Reading the interface between an antibody and TonB

The surface this antibody covers on TonB, an energy transducer from Xanthocytophaga flavus, is a patch of beta strands flanked by short helices and loops. It offers nonpolar side chains to pack against, exposed backbone for hydrogen bonds, and scattered charges. All structures and binding effects here are inferred by computation, not measured.

The target sequence: MPEFPGGVQAMHSFFKKNLQWPSNKTDIGGVVFVNFLIKPDGSIVEPGIAKGLTPDFDAEAIRVIKLMPNWIYPENPDETQLQGMRCSLPIRFSQK

The starting antibody Fv: VH: EVQLQQSGAELVKPGASVKLSCTASGFDLIFFQMHWVKQRPEKGLEWIGRIYYEFGKTKYDPKFQDKATITADTSSNTAYLQLSSLTSEDTAVYYCAGYFIGGFAYWGQGTTLTVSS VL: DIQMTQSPASLSASVGETVTITCRASGNIKGYLAWYQQKQGKSPQLLVYNANYLADGVPSRFSGSGSGTQYSLKINSLQPEDFGSYYCQHSYVLPFTFGGGTKLEIK

Here is the predicted structure of the unmutated complex.
């Protein structure tokens, strides 16, 4: 599987640093499931919402996945990985 | 609401084949990989394989590579698991599950397959 | 292939107690670990993903921890509805593998 540079913990740190609570906020958050294509060179394209929460949270999730660095494929990619892989990712919004 | 609805229980004879289905609602299958998982009574969960719908590409655990065939029909939002040359070892509950990075967020209700002479 | 060793295989505890279930991976899985709860006759349900993140709707009495090859699920203040089986699973490399499960029985 391709991964965020530095692995899953680096990915969560990236989202913690970059996610903003939407201006039309409530005390209640939740999870937005985003989807994107990871091209063989690791670049992220075709961002979208696989399962949304609200328009404001969905827009923020899309904004932040567009900020991601290129992802990294393993050194010995399989046939599916050579064509690129579509991935879905949970983006959690929680109040401090 | 996302739901994965699986086909009904099957009772089949050894040597036969069976094709199990899993239909998604509330979600387009192009947004996630569909995986299949086997569970036998008093046994753990075993990953069978998955399909990546955009290109119809499959990967299997080597234990299932000659047993299982995973296909999909995006127009009906349905994935299939075909099991061939059935033996008593294939008696199990079979789940479809939707994968997101980090785990299986959605599971079908399971299909019980009984292989009995 | 990475093997998951889960312990204990069974566990009895009283309502209100705190329990811990562990999983050991045969290789570094870099935090790509999930925990599932399965009630008898039902499908598994995701509790924890990426080692320590709670799935939507999961009570805060559940928590996950660990890194590398060692991971734990902790359940504080057990409730009657927590009875069932628990499984860990890695998603670092194919094939994905599950732990052998822990049957949690409430006294």
């Amino acid at each position: 599987m391709p991964e965020f540079p530095g692995g899953v913990q680096a990915m969560h740190s990236f989202f913690k640093k970059n996610l903003q609570w939407p201006s039309n906020k409530t005390d209640i958050g939740g999870v937005v499931f985003v989807n994107f294509l990871i091209k063989p060179d690791g670049s992220i394209v075709e961002p979208g919402i696989a399962k949304g929460l609200t328009p404001d949270f969905d827009a923020e999730a899309i904004r932040v996945i567009k900020l991601m660095p290129n992802w990294i494929y393993p050194e010995n990619p399989d046939e599916t990985q050579l064509q690129g892989m579509r991935c879905s990712l949970p983006i959690r919004f929680s109040q401090k | 609401e996302v739901q994965l609805q699986q086909s009904g229980a099957e009772l089949v004879k050894p040597g036969a084949s069976v094709k199990l289905s899993c239909t998604a609602s509330g979600f387009d299958l192009i947004f996630f990989q569909m995986h299949w998982v086997k569970q036998r009574p008093e046994k753990g969960l075993e990953w069978i394989g998955r399909i990546y719908y955009e290109f119809g590409k499959t990967k299997y655990d080597p234990k299932f590579q000659d047993k299982a065939t995973i296909t999909a029909d995006t127009s009906s939002n349905t994935a299939y698991l075909q099991l061939s040359s059935l033996t008593s070892e294939d008696t199990a509950v079979y789940y479809c599950a939707g994968y997101f990075i980090g785990g299986f967020a959605y599971w079908g209700q399971g299909t019980t397959l009984t292989v009995s002479s | 292939d990475i093997q998951m060793t889960q312990s204990p295989a069974s566990l009895s505890a009283s309502v209100g107690e705190t329990v811990t279930i562990t999983c050991r991976a045969s290789g570094n899985i870099k935090g790509y670990l999930a925990w599932y709860q399965q009630k008898q006759g039902k499908s598994p349900q995701l509790l924890v993903y990426n080692a320590n993140y709670l799935a939507d709707g999961v009570p805060s009495r559940f928590s996950g921890s660990g890194s590398g090859t060692q991971y734990s699920l902790k359940i504080n203040s057990l409730q009657p509805e927590d009875f069932g089986s628990y499984y860990c699973q890695h998603s670092y490399v194919l094939p994905f593998t599950f732990g052998g499960g822990t049957k949690l029985e409430i006294k």

Numbering is sequential along each chain and follows no antibody scheme. At the start, heavy-chain CDR-H3 lies against the target strand running from C87 to P90, CDR-H2 reaches target residues between D78 and R86, and the light chain covers the target helix bearing V8 and H12. Each mutant is built on the current lead, initially this design, and compared with it.

According to the prediction, the mutant with heavy-chain I101A and light-chain Y49F binds far worse than the current lead. I101, in CDR-H3, nestles against target W71, C87 and L89, while framework Y49 rests on target P90. Alanine probably leaves a nonpolar gap, and phenylalanine lacks the tyrosine hydroxyl, but the mutant cannot be placed reliably enough to check.

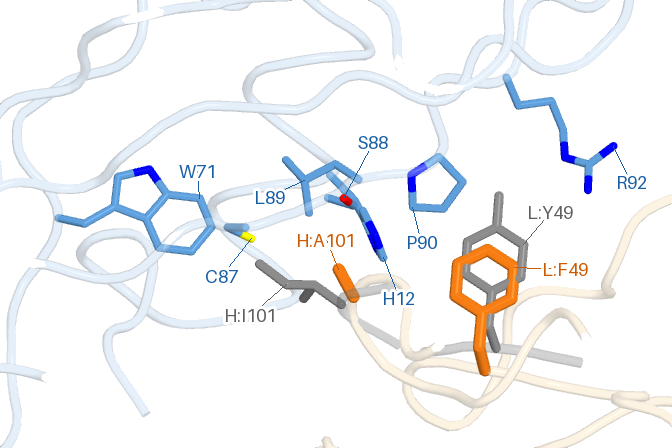
Heavy-chain I101A and light-chain Y49F near target W71, L89 and P90, with old side chains gray, new ones orange and target residues blue. Each close-up shows one of several predicted models, with close polar atoms joined by dashes; the discussion ignores those that don't recur across predictions.

Following light-chain Y49L and D56N, the modelled complex is far less stable. No dependable binding geometry emerges. Since D56, in CDR-L2, only grazes target V31, losing the aromatic ring against target P90 is a plausible cause, though the mutations are not tested apart.

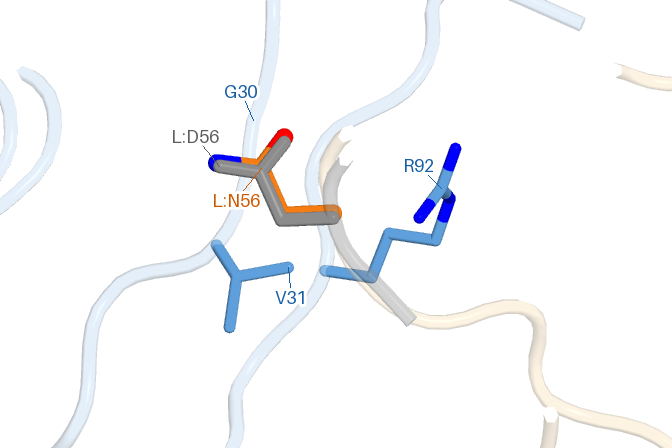
Light-chain D56N beside target V31 and R92.

Should the binder carry heavy-chain I30L and I101A, its predicted affinity will fall steeply. I30, in CDR-H1, merely brushes target R86, and the mutant's placement is again uncertain. The repeated loss with I101A suggests that its bulk matters, without clearing I30L.

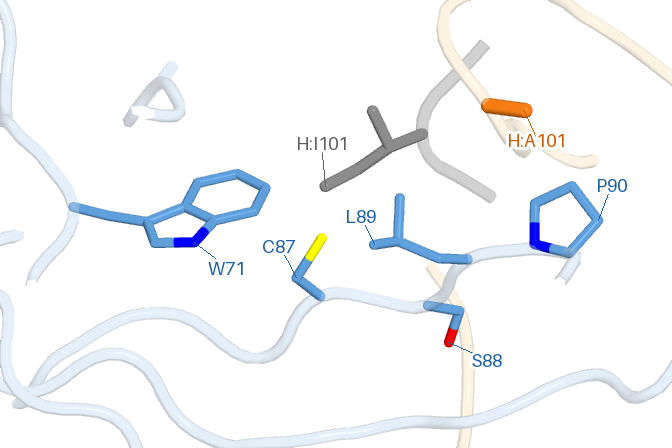
Heavy-chain I101A among target W71, C87 and L89.

The mutant with heavy-chain Y52N and light-chain Y32V is predicted to bind about as well as the current lead. In CDR-H2, asparagine gives up the tyrosine's packing on target M85, while in CDR-L1 valine still covers target V8. A new hydrogen bond from heavy-chain R50 to target T80 and a salt bridge from light-chain K30 to target E3 may compensate. The starting design stays.

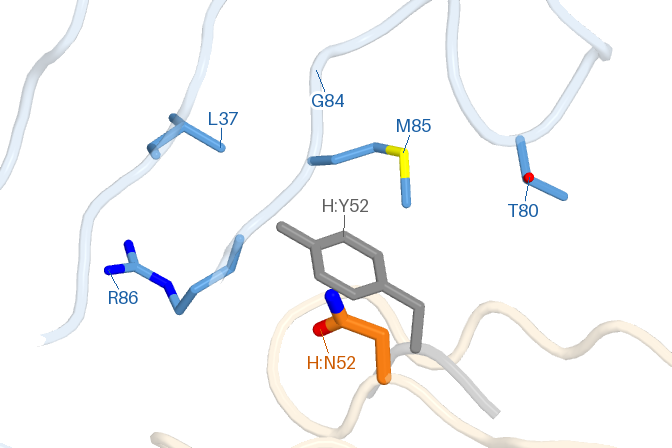
Heavy-chain Y52N near target M85 and R86.

With heavy-chain Y52N and F100S, the computed complex is more stable. In CDR-H3, serine gives up the phenylalanine's contact with target P90 but still meets F33 and S88, adding hydrogen bonds to S88 and the backbone of S88 and L89. Heavy-chain N52 only skims the target, so those bonds may explain the gain, although serine is not tested alone. Both mutations are carried forward.

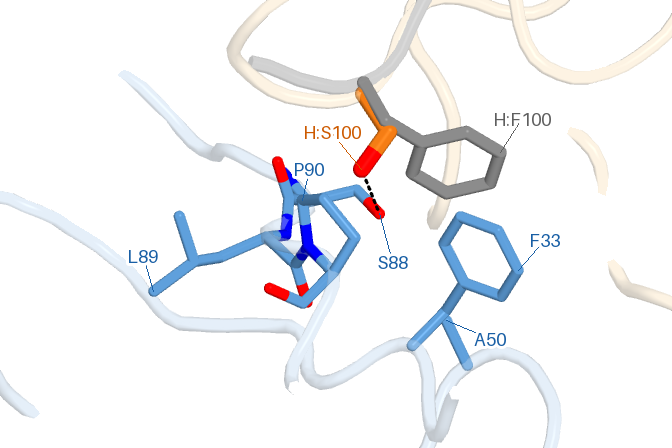
Heavy-chain F100S with target F33, S88, L89 and P90.

Should the binder take on heavy-chain S100T and light-chain Y92Q, its expected affinity will hold roughly steady. Threonine keeps the packing on target F33 and S88 but loses the serine's hydrogen bonds, perhaps offset by new ones elsewhere to target S88 and T80. Position 92, in CDR-L3, makes little contact before or after. Neither mutation is kept.

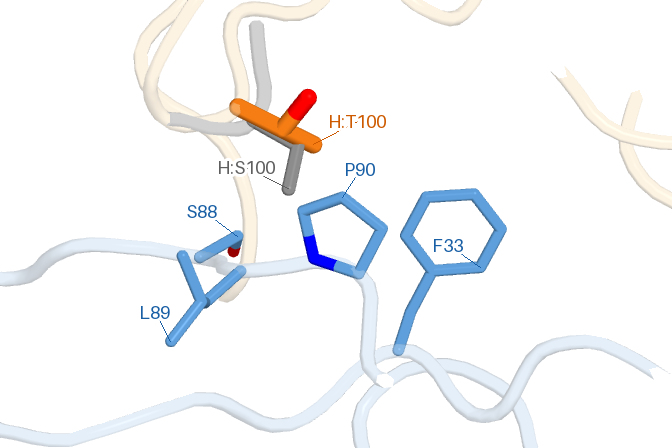
Heavy-chain S100T beside target F33 and S88.

By the prediction, the mutant with heavy-chain F55N and S100I binds far better than the current lead. In CDR-H2, asparagine trades packing on target L37 and G84 for hydrogen bonds to Q83 and the T80 backbone. Isoleucine makes the opposite trade, giving up hydrogen bonds to lie against target F33 and P90. Each plausibly suits its surroundings, an amide among polar groups and a hydrocarbon among nonpolar rings. The pair shares the credit and joins the current lead.

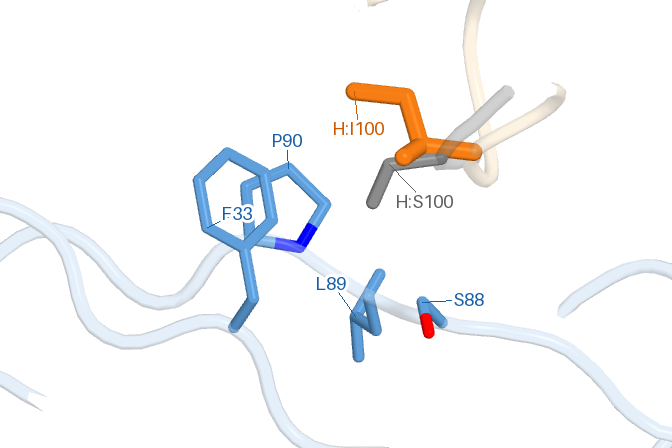
Heavy-chain S100I with target F33 and P90.

Following light-chain Y49W and L54W, the predicted complex is less stable. W49 still rests on target P90, and W54, in CDR-L2, retains the backbone hydrogen bond to target R92. The larger rings may disturb the wider fit, since light-chain Y53 and Y92 lose hydrogen bonds to target H12 and E3, respectively.

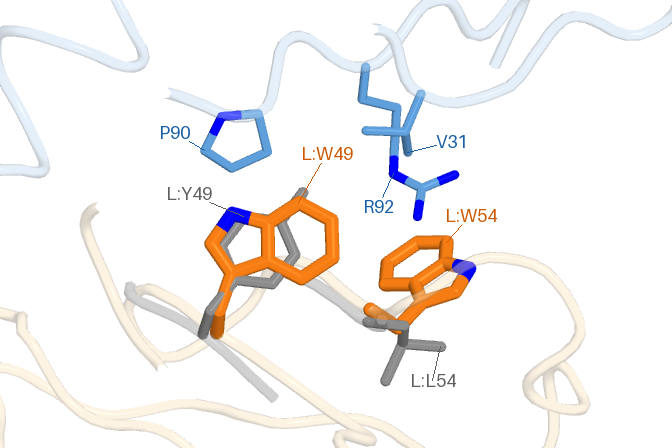
Light-chain Y49W and L54W near target P90 and R92.

If the binder carries heavy-chain F31E and light-chain Y32L, its computed affinity will drop sharply. F31, in CDR-H1, lies against target N35 and A50, while Y32 covers target E3 and V8 and bonds to the F4 backbone. The mutant has no trustworthy structure, but burying a charge where a ring sat could be costly.

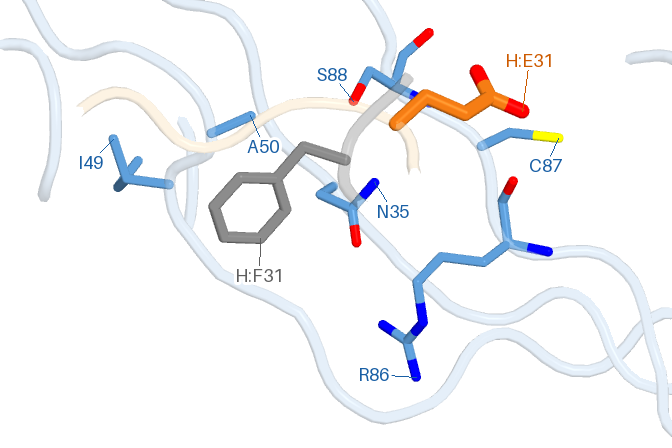
Heavy-chain F31E, laid onto the earlier design's pose, near target N35 and A50.

The mutant with heavy-chain I100L and light-chain L54M is predicted to bind far worse. Leucine keeps target F33 but meets S88 in place of P90, and methionine loses the backbone hydrogen bond to target R92. Leucine and isoleucine differ only in branching, so shape may matter here as well as hydrophobicity, though either mutation could be responsible.

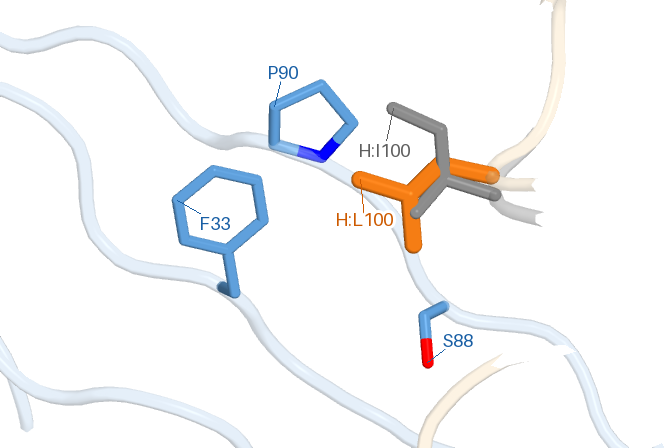
Heavy-chain I100L among target F33, S88 and P90.

After heavy-chain N52L and light-chain G31N, the modelled complex is about equally stable. Leucine loses hydrogen bonds to the backbone of target T80 and G84 but packs against T80 and M85. Asparagine, in CDR-L1, reaches target Q9, where glycine hardly met the helix. Gains and losses appear to cancel, and the current lead stays.

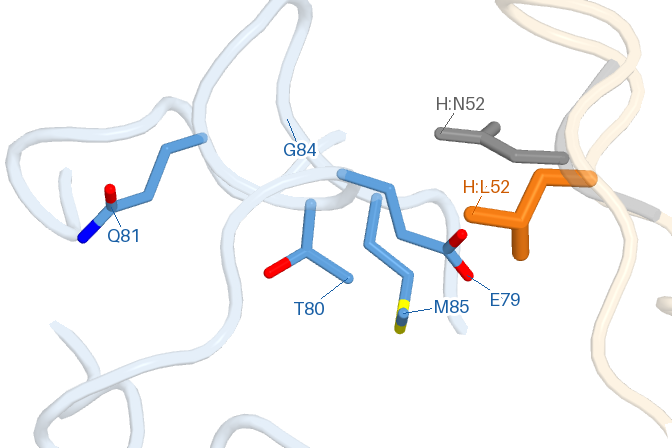
Heavy-chain N52L near target T80, G84 and M85.

Should the binder carry heavy-chain E54W and light-chain L54D, its predicted affinity will fall a long way. Tryptophan, in CDR-H2, touches target G84 but forfeits the glutamate's salt bridge with R86 and packing on L37. Heavy-chain F31 also leaves target N35 and A50. The aspartate preserves the backbone bond to target R92, so the heavy-chain disruption seems the likelier cause.

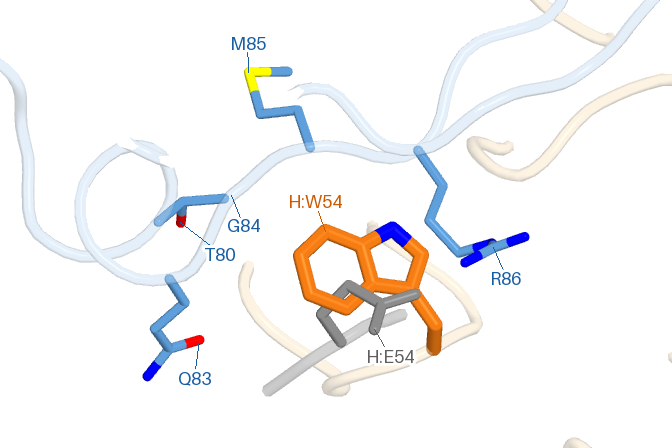
Heavy-chain E54W near target G84 and R86, with the old binder laid onto the new pose.

According to the prediction, the mutant with heavy-chain F31Q and light-chain Y92V binds worse. Glutamine keeps contact with target A50 and S88 but loses N35. In the current lead, Y92 engages target M1, E3 and P74, whereas valine only brushes M1. Losing either ring could account for the decline.

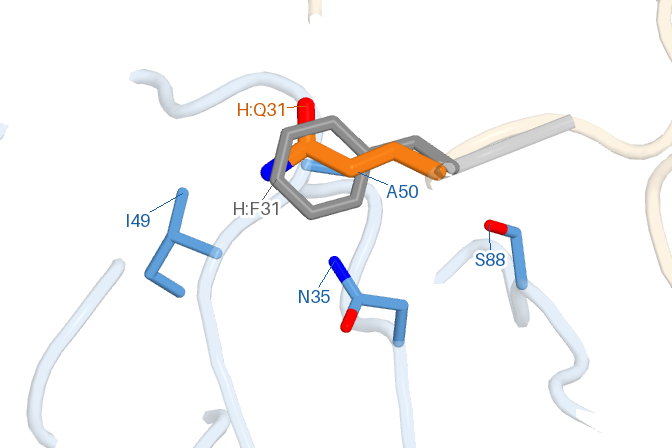
Heavy-chain F31Q with target N35, A50 and S88.

Following heavy-chain R50L and light-chain Y32R, the computed complex is less stable. Leucine, in CDR-H2, touches target T80 without the former hydrogen bond, and heavy-chain N55 loses its bonds to target T80 and Q83. Light-chain R32 keeps target V8, leaves E3, and bonds to the backbone of P2 instead of F4. The disrupted CDR-H2 network probably contributes.

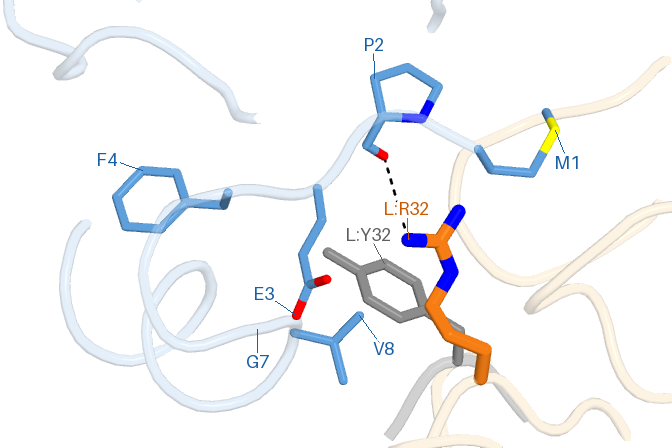
Light-chain Y32R near target P2, E3, F4 and V8.

If the binder takes on heavy-chain Y99R and light-chain Y53D, its expected affinity will rise. Arginine, in CDR-H3, meets target M1 as tyrosine did, and aspartate, in CDR-L2, keeps the packing and hydrogen bond to target H12. Heavy-chain E54 gains contact with target Q83, but such small changes do not really explain the improvement. Both mutations enter the current lead.

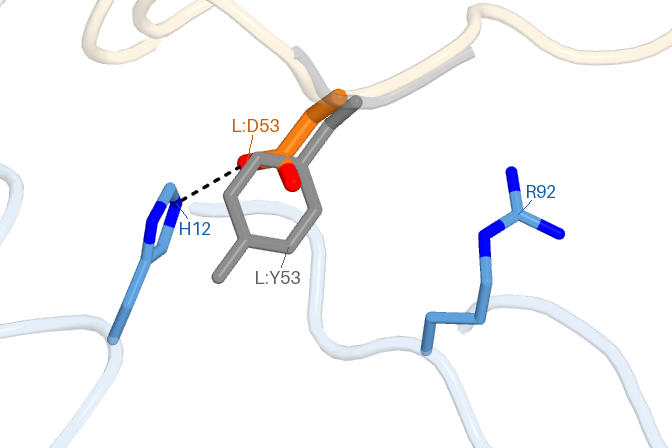
Light-chain Y53D with target H12 and R92.

The mutant with heavy-chain I100N and light-chain Y49V is computed to bind far worse. Both original residues press against target P90. A polar amide and a short valine would presumably weaken that nonpolar cluster, though no reliable structure confirms it.

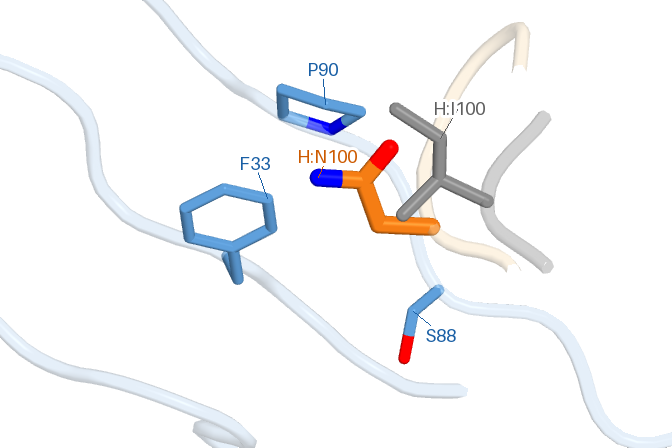
Heavy-chain I100N, laid onto the earlier design's pose, near target F33 and P90.

With heavy-chain I30L and light-chain D56Q, the modelled complex is far less stable. I30 only grazes target N35 and R86, as D56 does target V31 and R92, and the mutant finds no convincing placement. The contacts leave this loss unexplained.

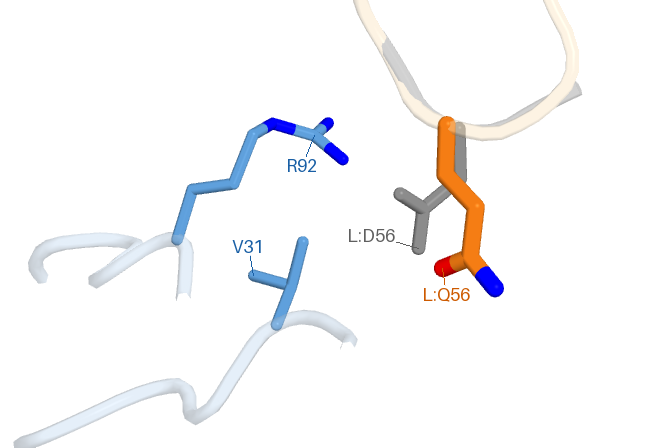
Light-chain D56Q, laid onto the earlier design's pose, near target V31 and R92.

The best design overall carries heavy-chain Y52N, F55N, Y99R and F100I with light-chain Y53D. It is predicted to bind far better than the start, and its interface is modelled with confidence.

Its sequence: VH: EVQLQQSGAELVKPGASVKLSCTASGFDLIFFQMHWVKQRPEKGLEWIGRINYENGKTKYDPKFQDKATITADTSSNTAYLQLSSLTSEDTAVYYCAGRIIGGFAYWGQGTTLTVSS VL: DIQMTQSPASLSASVGETVTITCRASGNIKGYLAWYQQKQGKSPQLLVYNANDLADGVPSRFSGSGSGTQYSLKINSLQPEDFGSYYCQHSYVLPFTFGGGTKLEIK

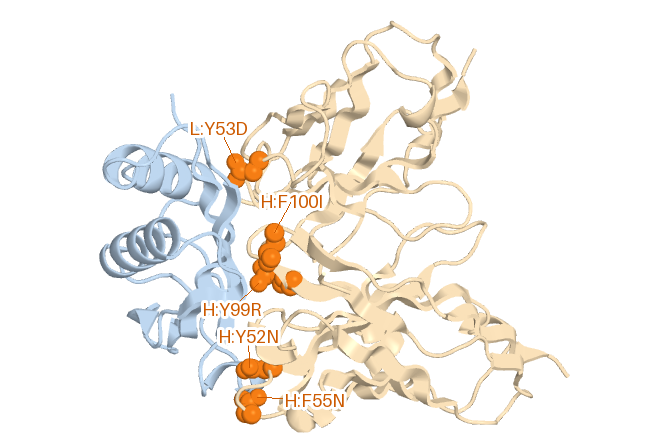
The final complex, with the target pale blue, the binder pale orange and side chains that differ from the start as orange spheres.

The predictions favor a closely fitted nonpolar center on this target. Heavy-chain I100 lies against target F33 and P90, and light-chain Y49 also covers that proline. Heavy-chain I101 meets target W71, C87 and L89 while pairing backbones with S88.

Beside this center, they favor a polar CDR-H2: heavy-chain R50 and N55 bond to target T80, N55 also to target Q83, and heavy-chain E54 pairs with target R86. Heavy-chain position 52 appears to accept asparagine or leucine. Aromatic rings remain at heavy-chain F31, over target N35 and A50, and at light-chain Y32 and Y92, along the start of the target chain, although earlier designs tolerate light-chain Y32V or Y92Q. Heavy-chain R99 and light-chain D53 are favored as a pair.

The predictions argue against shrinking heavy-chain I101, placing leucine or asparagine at heavy-chain 100, making heavy-chain 31 polar, removing the charge of heavy-chain R50 or E54, and replacing light-chain Y49 or L54. Even mild changes at heavy-chain I30 and light-chain D56 accompany large predicted losses. Because every mutation comes with a partner, these preferences are firmest where different pairings agree.